# Tuning a nanobody against a hemin binding protein

The target is a hemin binding protein from Gammaproteobacteria, or possibly one domain of it: MMFKSKLATFVGALVLAGSSFAAQGIPQSCPGINAIQSEGLPNAGEIFQGMYLAYNVSNYATPSNWVFIMGPVMADSEEMALESSNGLLATMSGTPEPQNDNEGNWICEYDTNEPNVAALAIQADDMISPLRMARYLRRAH

The starting binder is a nanobody (VHH): QVQLVESGGGLVQAGGSLRLSCAASGFTYRIFLMAWYRQAPGKEREWVAAIKTRTGRTKYADSVKGRFTISRDNAKNTVYLQMNSLKPEDTAVYYCYVFSRFLYWGQGTQVTVSA

Predicted starting complex, target first:
């Protein structure tokens, strides 16, 4: 869905995710591209002046909860960053396998047509969770 | 603690060269993207060059294409920006950034190109 308010998105995810983080196992597969594209990127935050990350939190029809992140994108506003990022999302490709990052995070790396933009799904946990993503974006600025 | 340490900036005459380095240290997890951007006083910031670590694909801003080369040392998590044929309009603070689990950036290094 949609450009819903950041608060509504996070509140919904926090309620559901609060019950599931401790129960998550090692992911057996990454979110599919179609699932990611169908939900789109409803949230963006400025991490440095004029530089944004866009993200969504979802299980993407997998047993795991994920934070999908695309960025960085240069933009004059959050609205423009979302528009740009959702445009890039349409060109995303790849069928990655989950990879451990040596700190216990499970990460899926997708390809974009823009070498200066990364696209990642990270299994949500206490270190990468909806609440922590919001705090990261506020603190990074 | 992950740290980014930039070096190689300085004063150089037009037509000269500089090599910027950005050493990423203190991390134990994968870096997916390494890049440079710059900002001159009173100007909007401009991304300069980026490299994807998995594929090695690079992209350059049109203003530096053919003059600048981004590269990385796979063994040291260090990204370089070789800047040749420097022009006064290349004068700026140059920042590196890396994308890993989060985005990290350095404090910048000044490049000044005199006429």

Numbering runs sequentially along each chain and follows no antibody scheme. The structures and the effects on binding all come from a prediction model, so they are plausible estimates rather than measurements.

The site centres on strands that present the target's hydrophobic I47, F48, M51, L53, I107, A118 and L120, with Y136 on a nearby helix. Alongside runs an acidic stretch, comprising D101, E103, E109, D111 and E114, which leads into the loop residues P115 and N116. In the starting model, the binder's CDR3 and framework cover much of the hydrophobic surface, while CDR1 and CDR2 face the acidic stretch. Each variant is built on the current lead, initially the starting design, and compared with it.

## L to P at position 103

Changing L to P at position 103 sharply decreases predicted affinity. In the lead, this CDR3 leucine rests against the target's I47 and P72, and its backbone hydrogen bonds to Y136. Proline keeps only the I47 contact. Its ring has less reach, restricts the backbone and removes the amide hydrogen, any of which could contribute. The leucine stays.

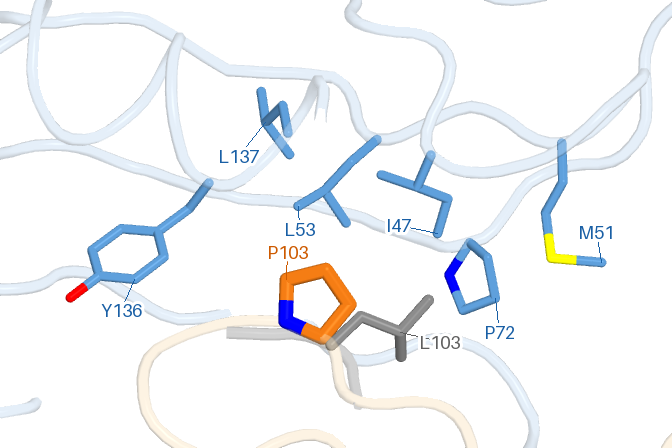
L to P at position 103, with the old side chain in gray, the new one in orange and target residues, including I47, P72 and Y136, in blue. Throughout, dashed lines are the polar contacts of just the one model drawn; only those that persist from model to model count as bonds in the text.

## F to P at position 99

Predicted affinity falls steeply with F to P at position 99. The CDR3 phenylalanine lies on the target's L53, A118 and L120, a nonpolar surface well suited to an aromatic ring. With proline, the model cannot place the binder reliably, so there are no new contacts to read. Lost packing and a distorted CDR3 are both plausible causes.

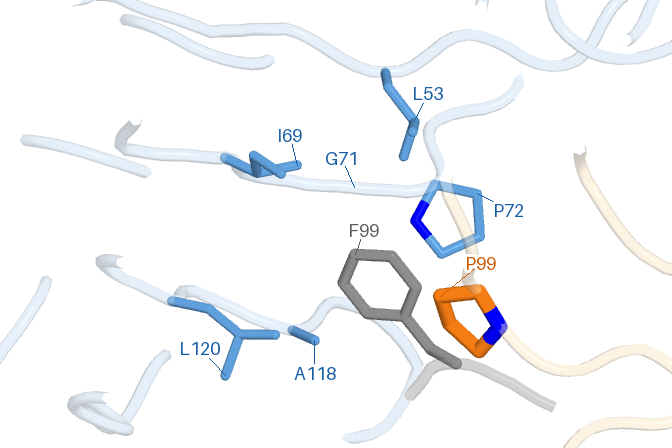
F to P at position 99, overlaid on the lead's pose, with target residues L53, A118 and L120.

## Y to R at position 97

The substitution of Y to R at position 97 brings a large decrease in predicted affinity. The tyrosine, at the base of CDR3, sits against the target's M51 and P72, whereas the arginine variant has no dependable binding geometry. These nonpolar neighbours probably offer little compensation for burying a charge.

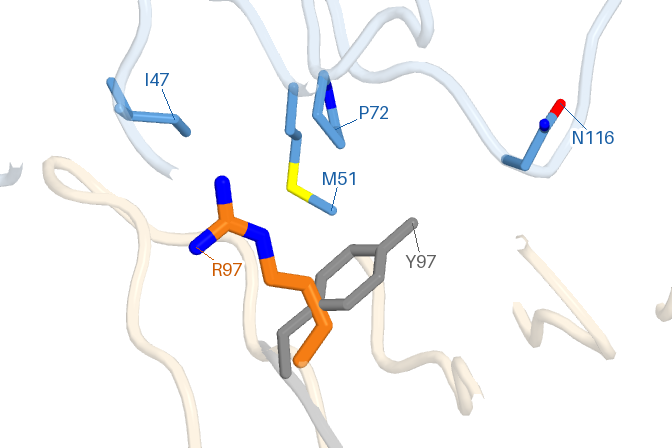
Y to R at position 97, overlaid on the lead's pose, near the target's M51 and P72.

## F to R at position 32

With F to R at position 32, predicted affinity decreases greatly. This CDR1 ring lies across the target's I107, E109 and L120. Arginine could in principle pair with E109, but the variant yields no trustworthy complex. The position seems to depend on covering the hydrophobic residues, even with an acid close by.

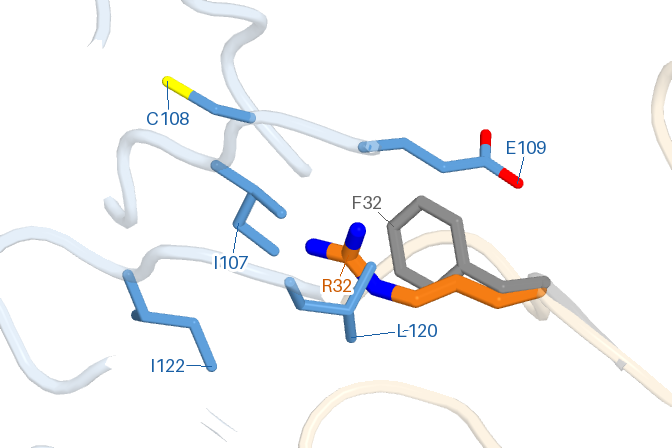
F to R at position 32, overlaid on the lead's pose, beside the target's I107, E109 and L120.

## F to L at position 102

Going from F to L at position 102 leaves predicted affinity about the same. The CDR3 phenylalanine touches the target's I128, M133 and Y136, while leucine finds no consistent partner. The binder shifts, and its R101 moves from the target's I128 to I107. Either the ring contributes little or the shift makes up for its loss. The current lead keeps phenylalanine.

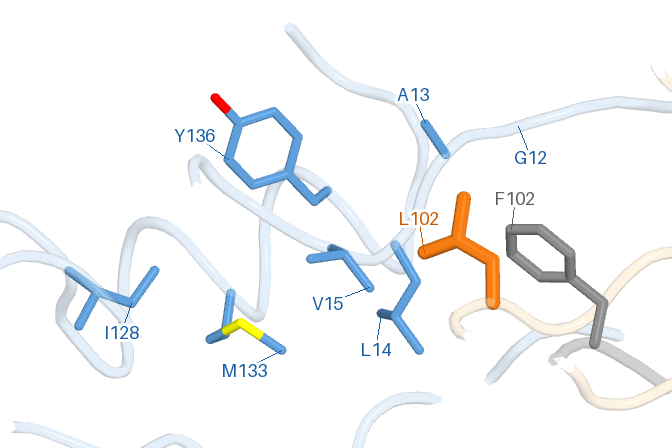
F to L at position 102, with target residues including I128, M133 and Y136.

## L to N at position 103

Predicted affinity decreases with L to N at position 103. Like proline, asparagine still meets the target's I47 but loses P72 and the backbone hydrogen bond to Y136. The binder's W105 also trades the target's F48 for M51. Since asparagine has an ordinary backbone, the two substitutions together suggest that leucine's hydrophobic reach matters, and that proline's constraints add a further penalty.

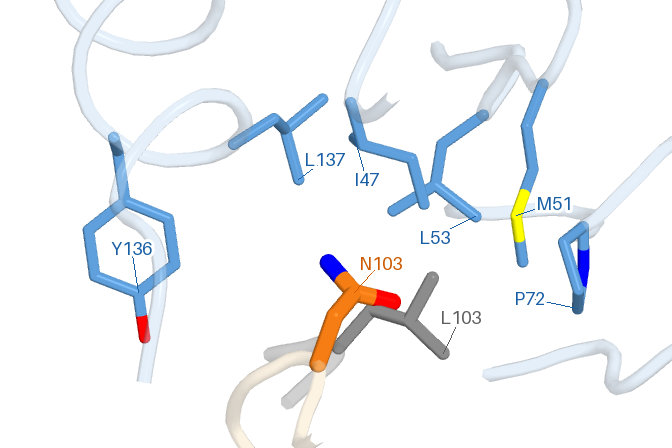
L to N at position 103, among the target's I47, P72 and Y136.

## A to R at position 50

The variant with A to R at position 50 shows a severe drop in predicted affinity. This CDR2 alanine sits against the target's N116, which also touches the binder's L33 and W47. No convincing placement emerges with arginine, most likely because a space that suits a methyl group cannot take a long, charged side chain.

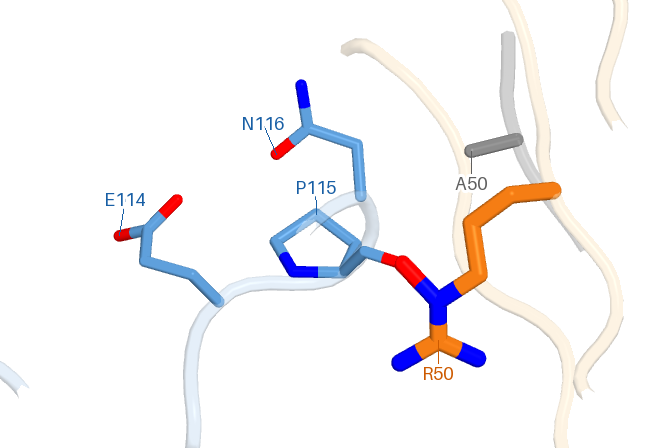
A to R at position 50, next to the target's E114, P115 and N116.

## Y to N at position 29

Changing Y to N at position 29 increases predicted affinity. The CDR1 tyrosine leans on the target's D101 and E103, while asparagine touches only D101. A small polar residue may suit this acidic loop better than a bulky ring.

Contacts also change farther away. The binder's R101 gains the target's I107 but gives up I128 and a hydrogen bond to N105. Binder F102 reaches target R139, and the backbone of binder W105 hydrogen bonds to target H141. The benefit may therefore be partly indirect. This variant becomes the current lead.

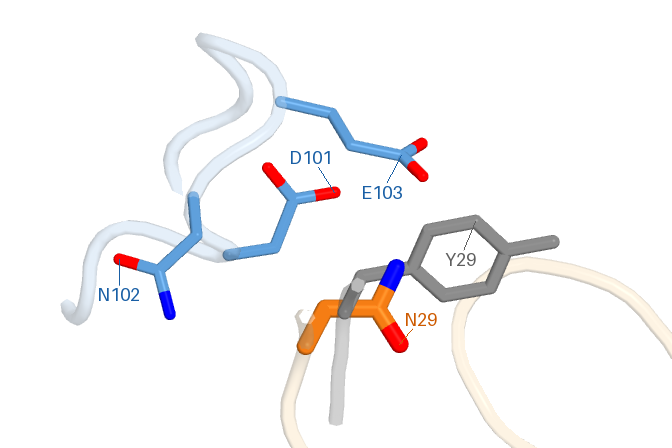
Y to N at position 29, beside the target's D101, N102 and E103.

## K to R at position 52

Predicted affinity increases with K to R at position 52. The CDR2 lysine lies against the target's P115 and hydrogen bonds to the backbone of V117. Arginine preserves both interactions and adds a salt bridge to E109. The charge is unchanged, so the gain probably comes from the longer reach and broad guanidinium group, which can engage several partners at once. Although the bond between binder W105 and target H141 disappears, R52 is carried forward with N29.

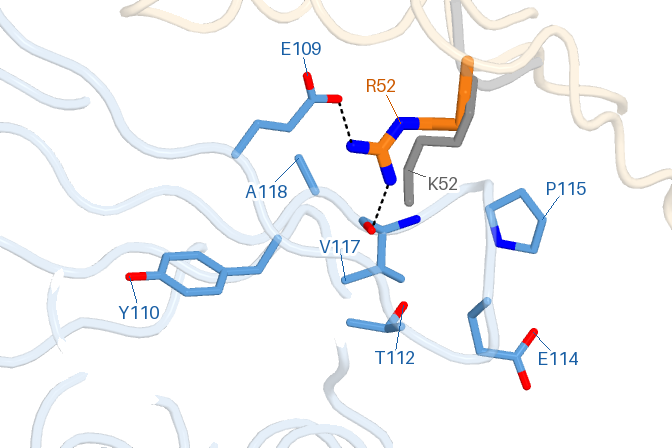
K to R at position 52, with the target's E109, P115 and V117.

## N to Y at position 29

Reverting N to Y at position 29, now with R52 in the binder, decreases predicted affinity. Both side chains touch the target's D101, so the local contacts do not explain the difference. Elsewhere, binder W105 gains target F48, and binder F102 loses the contact with target R139 that arrived with asparagine. N29 is thus favored with either lysine or arginine at position 52, and it stays.

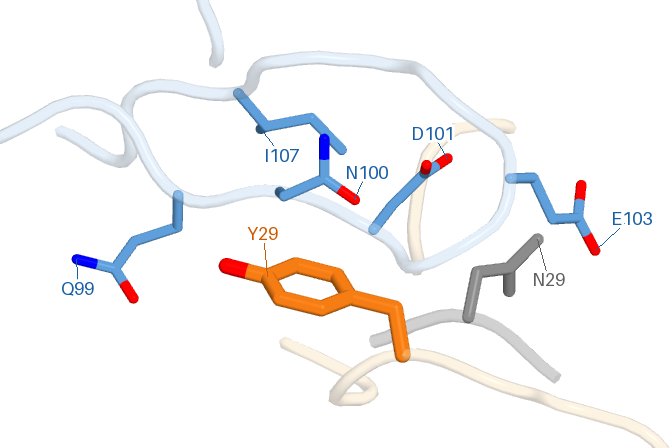
N to Y at position 29, near the target's D101, E103 and I107.

## R to L at position 101

Predicted affinity is essentially unchanged by R to L at position 101. In the current lead, this CDR3 arginine forms salt bridges with the target's D101 and E103 and lies along N105, I107 and I122. Leucine gives up the salt bridges, keeps I107 and I122, and makes a backbone hydrogen bond to Y136. The charge pairs may be worth little, or new contacts may offset them, including a hydrogen bond from binder R45 to target Q49. The lead retains arginine.

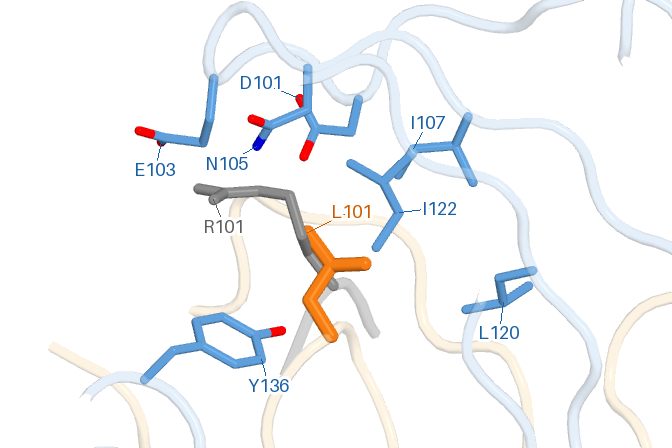
R to L at position 101, with the target's D101, E103, I107, I122 and Y136.

## L to A at position 33

Substituting L to A at position 33 causes a large decrease in predicted affinity. The CDR1 leucine contacts the target's N116, a modest role on paper, yet with alanine the model no longer settles on a reliable complex. The shorter side chain presumably leaves a gap against the target loop or gives less support to neighbouring binder residues.

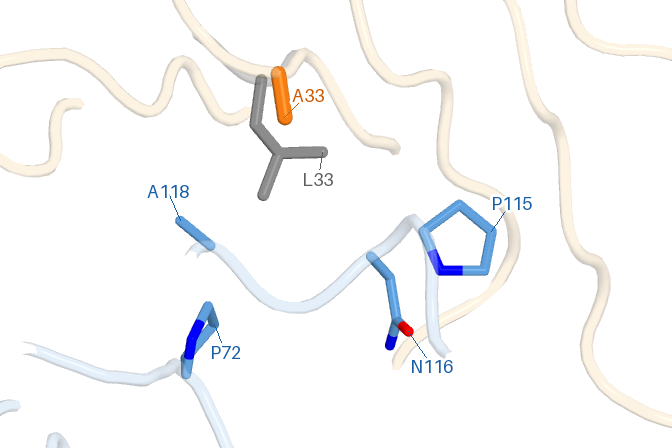
L to A at position 33, facing the target's P115, N116 and A118.

## R to Y at position 54

The change of R to Y at position 54 lowers predicted affinity. This CDR2 arginine forms salt bridges with the target's E109 and D111, whereas tyrosine only grazes E109. The binder's R57 picks up a salt bridge to D111, but apparently cannot replace a positive charge that serves both acids.

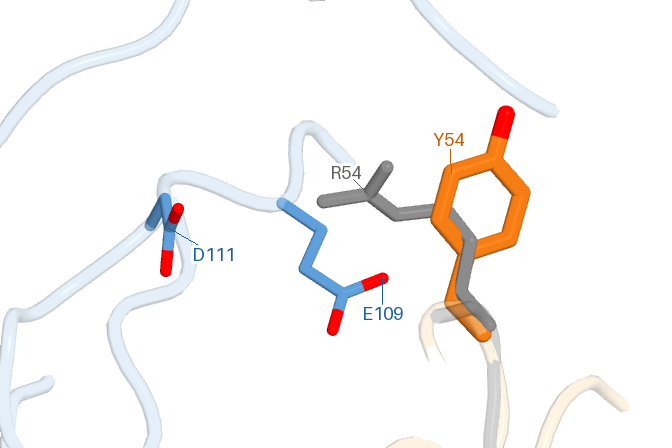
R to Y at position 54, with the target's E109 and D111.

## F to D at position 99

Predicted affinity decreases sharply with F to D at position 99. In the current lead, the ring covers the target's L53, G71, P72, A118 and L120. The aspartate variant cannot be positioned with any certainty. Aspartate would bring a charge onto this nonpolar patch, and, like proline, it removes the ring. Lost hydrophobic packing is the simplest explanation for both results.

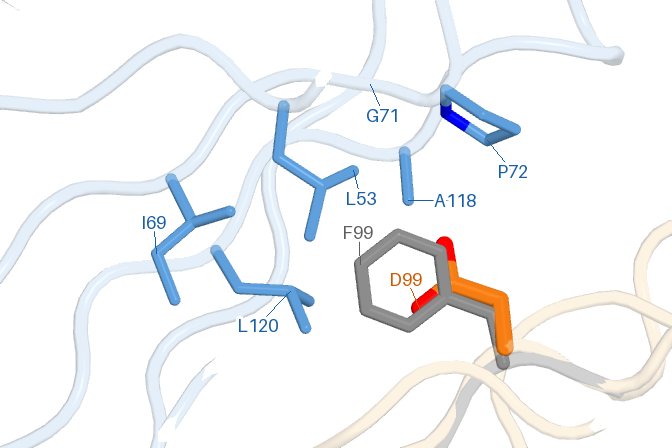
F to D at position 99, overlaid on the lead's pose, with the target's L53, G71, P72, A118 and L120.

## L to N at position 33

With L to N at position 33, predicted affinity drops heavily. Leucine's contact with the target's N116 gives way to a hydrogen bond to the backbone of P115. Binder R52 gains a salt bridge to target D111, while binder R57 loses its hydrogen bond to the backbone of target T112. Taken with the alanine variant, this suggests a need for nonpolar bulk that new polar interactions do not meet.

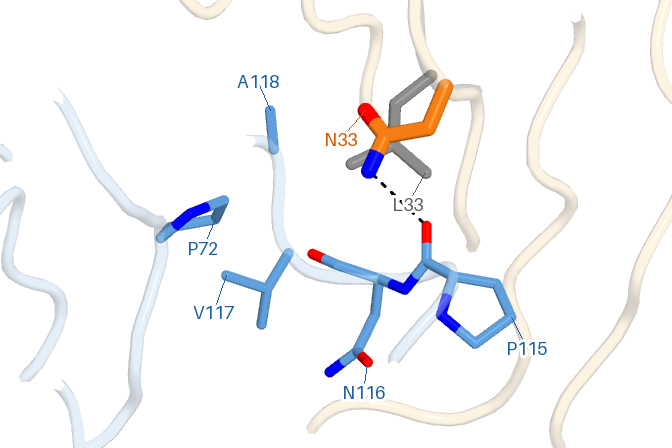
L to N at position 33, beside the target's P115, N116 and V117.

## T to N at position 28

Changing T to N at position 28 makes no appreciable difference to predicted affinity. The CDR1 threonine hydrogen bonds to the target's E103, while asparagine instead uses its backbone to bond to N102. This looks like an even exchange along the same loop, and threonine is retained.

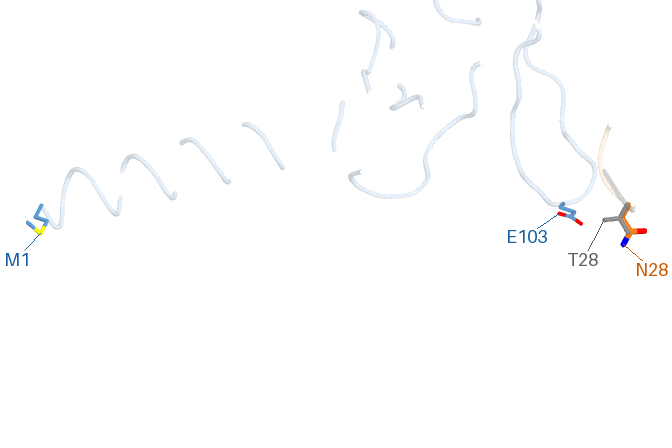
T to N at position 28, with the target's M1 and E103.

## The resulting design

The best design combines Y to N at position 29 with K to R at position 52: QVQLVESGGGLVQAGGSLRLSCAASGFTNRIFLMAWYRQAPGKEREWVAAIRTRTGRTKYADSVKGRFTISRDNAKNTVYLQMNSLKPEDTAVYYCYVFSRFLYWGQGTQVTVSA

Its predicted affinity is much higher than that of the starting nanobody, and its interface is modelled with confidence.

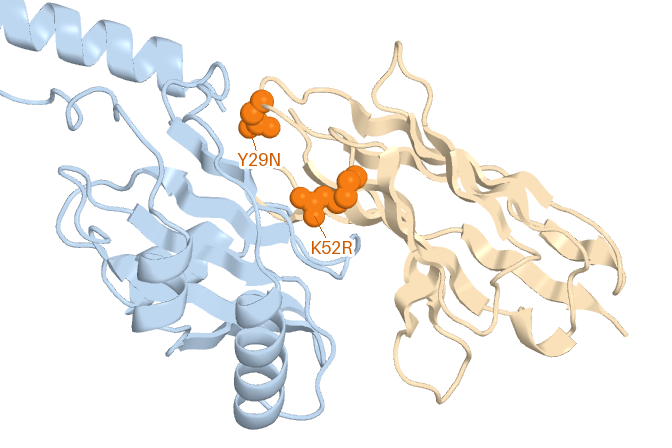
The whole final complex, with the target in pale blue, the binder in pale orange and the substituted side chains N29 and R52 as orange spheres.

## What this target wants from a binder

The predictions favor a hydrophobic centre with positive charge beside it. The binder's F32, Y97 and F99 supply aromatic rings to the target's strands, L103 covers target I47, and L33 and the small A50 fit against target N116. In CDR2, arginine is favored over lysine at position 52 and over tyrosine at 54, probably because it reaches the target's E109 and, from 54, D111. At binder position 29, asparagine is preferred to tyrosine.

Binder positions 28, 101 and 102 each tolerate the one substitution tried, so a visible contact is not necessarily an essential one. The binder's E44 lies near the like-charged target D76, a possible weakness that remains untested.

The predictions argue against arginine at binder positions 32, 50 and 97, aspartate at 99, proline at 99 or 103, and smaller or polar replacements for the leucines at 33 and 103. Although the site is rich in acids, positive charge appears to help where it can reach a carboxylate without displacing close nonpolar packing.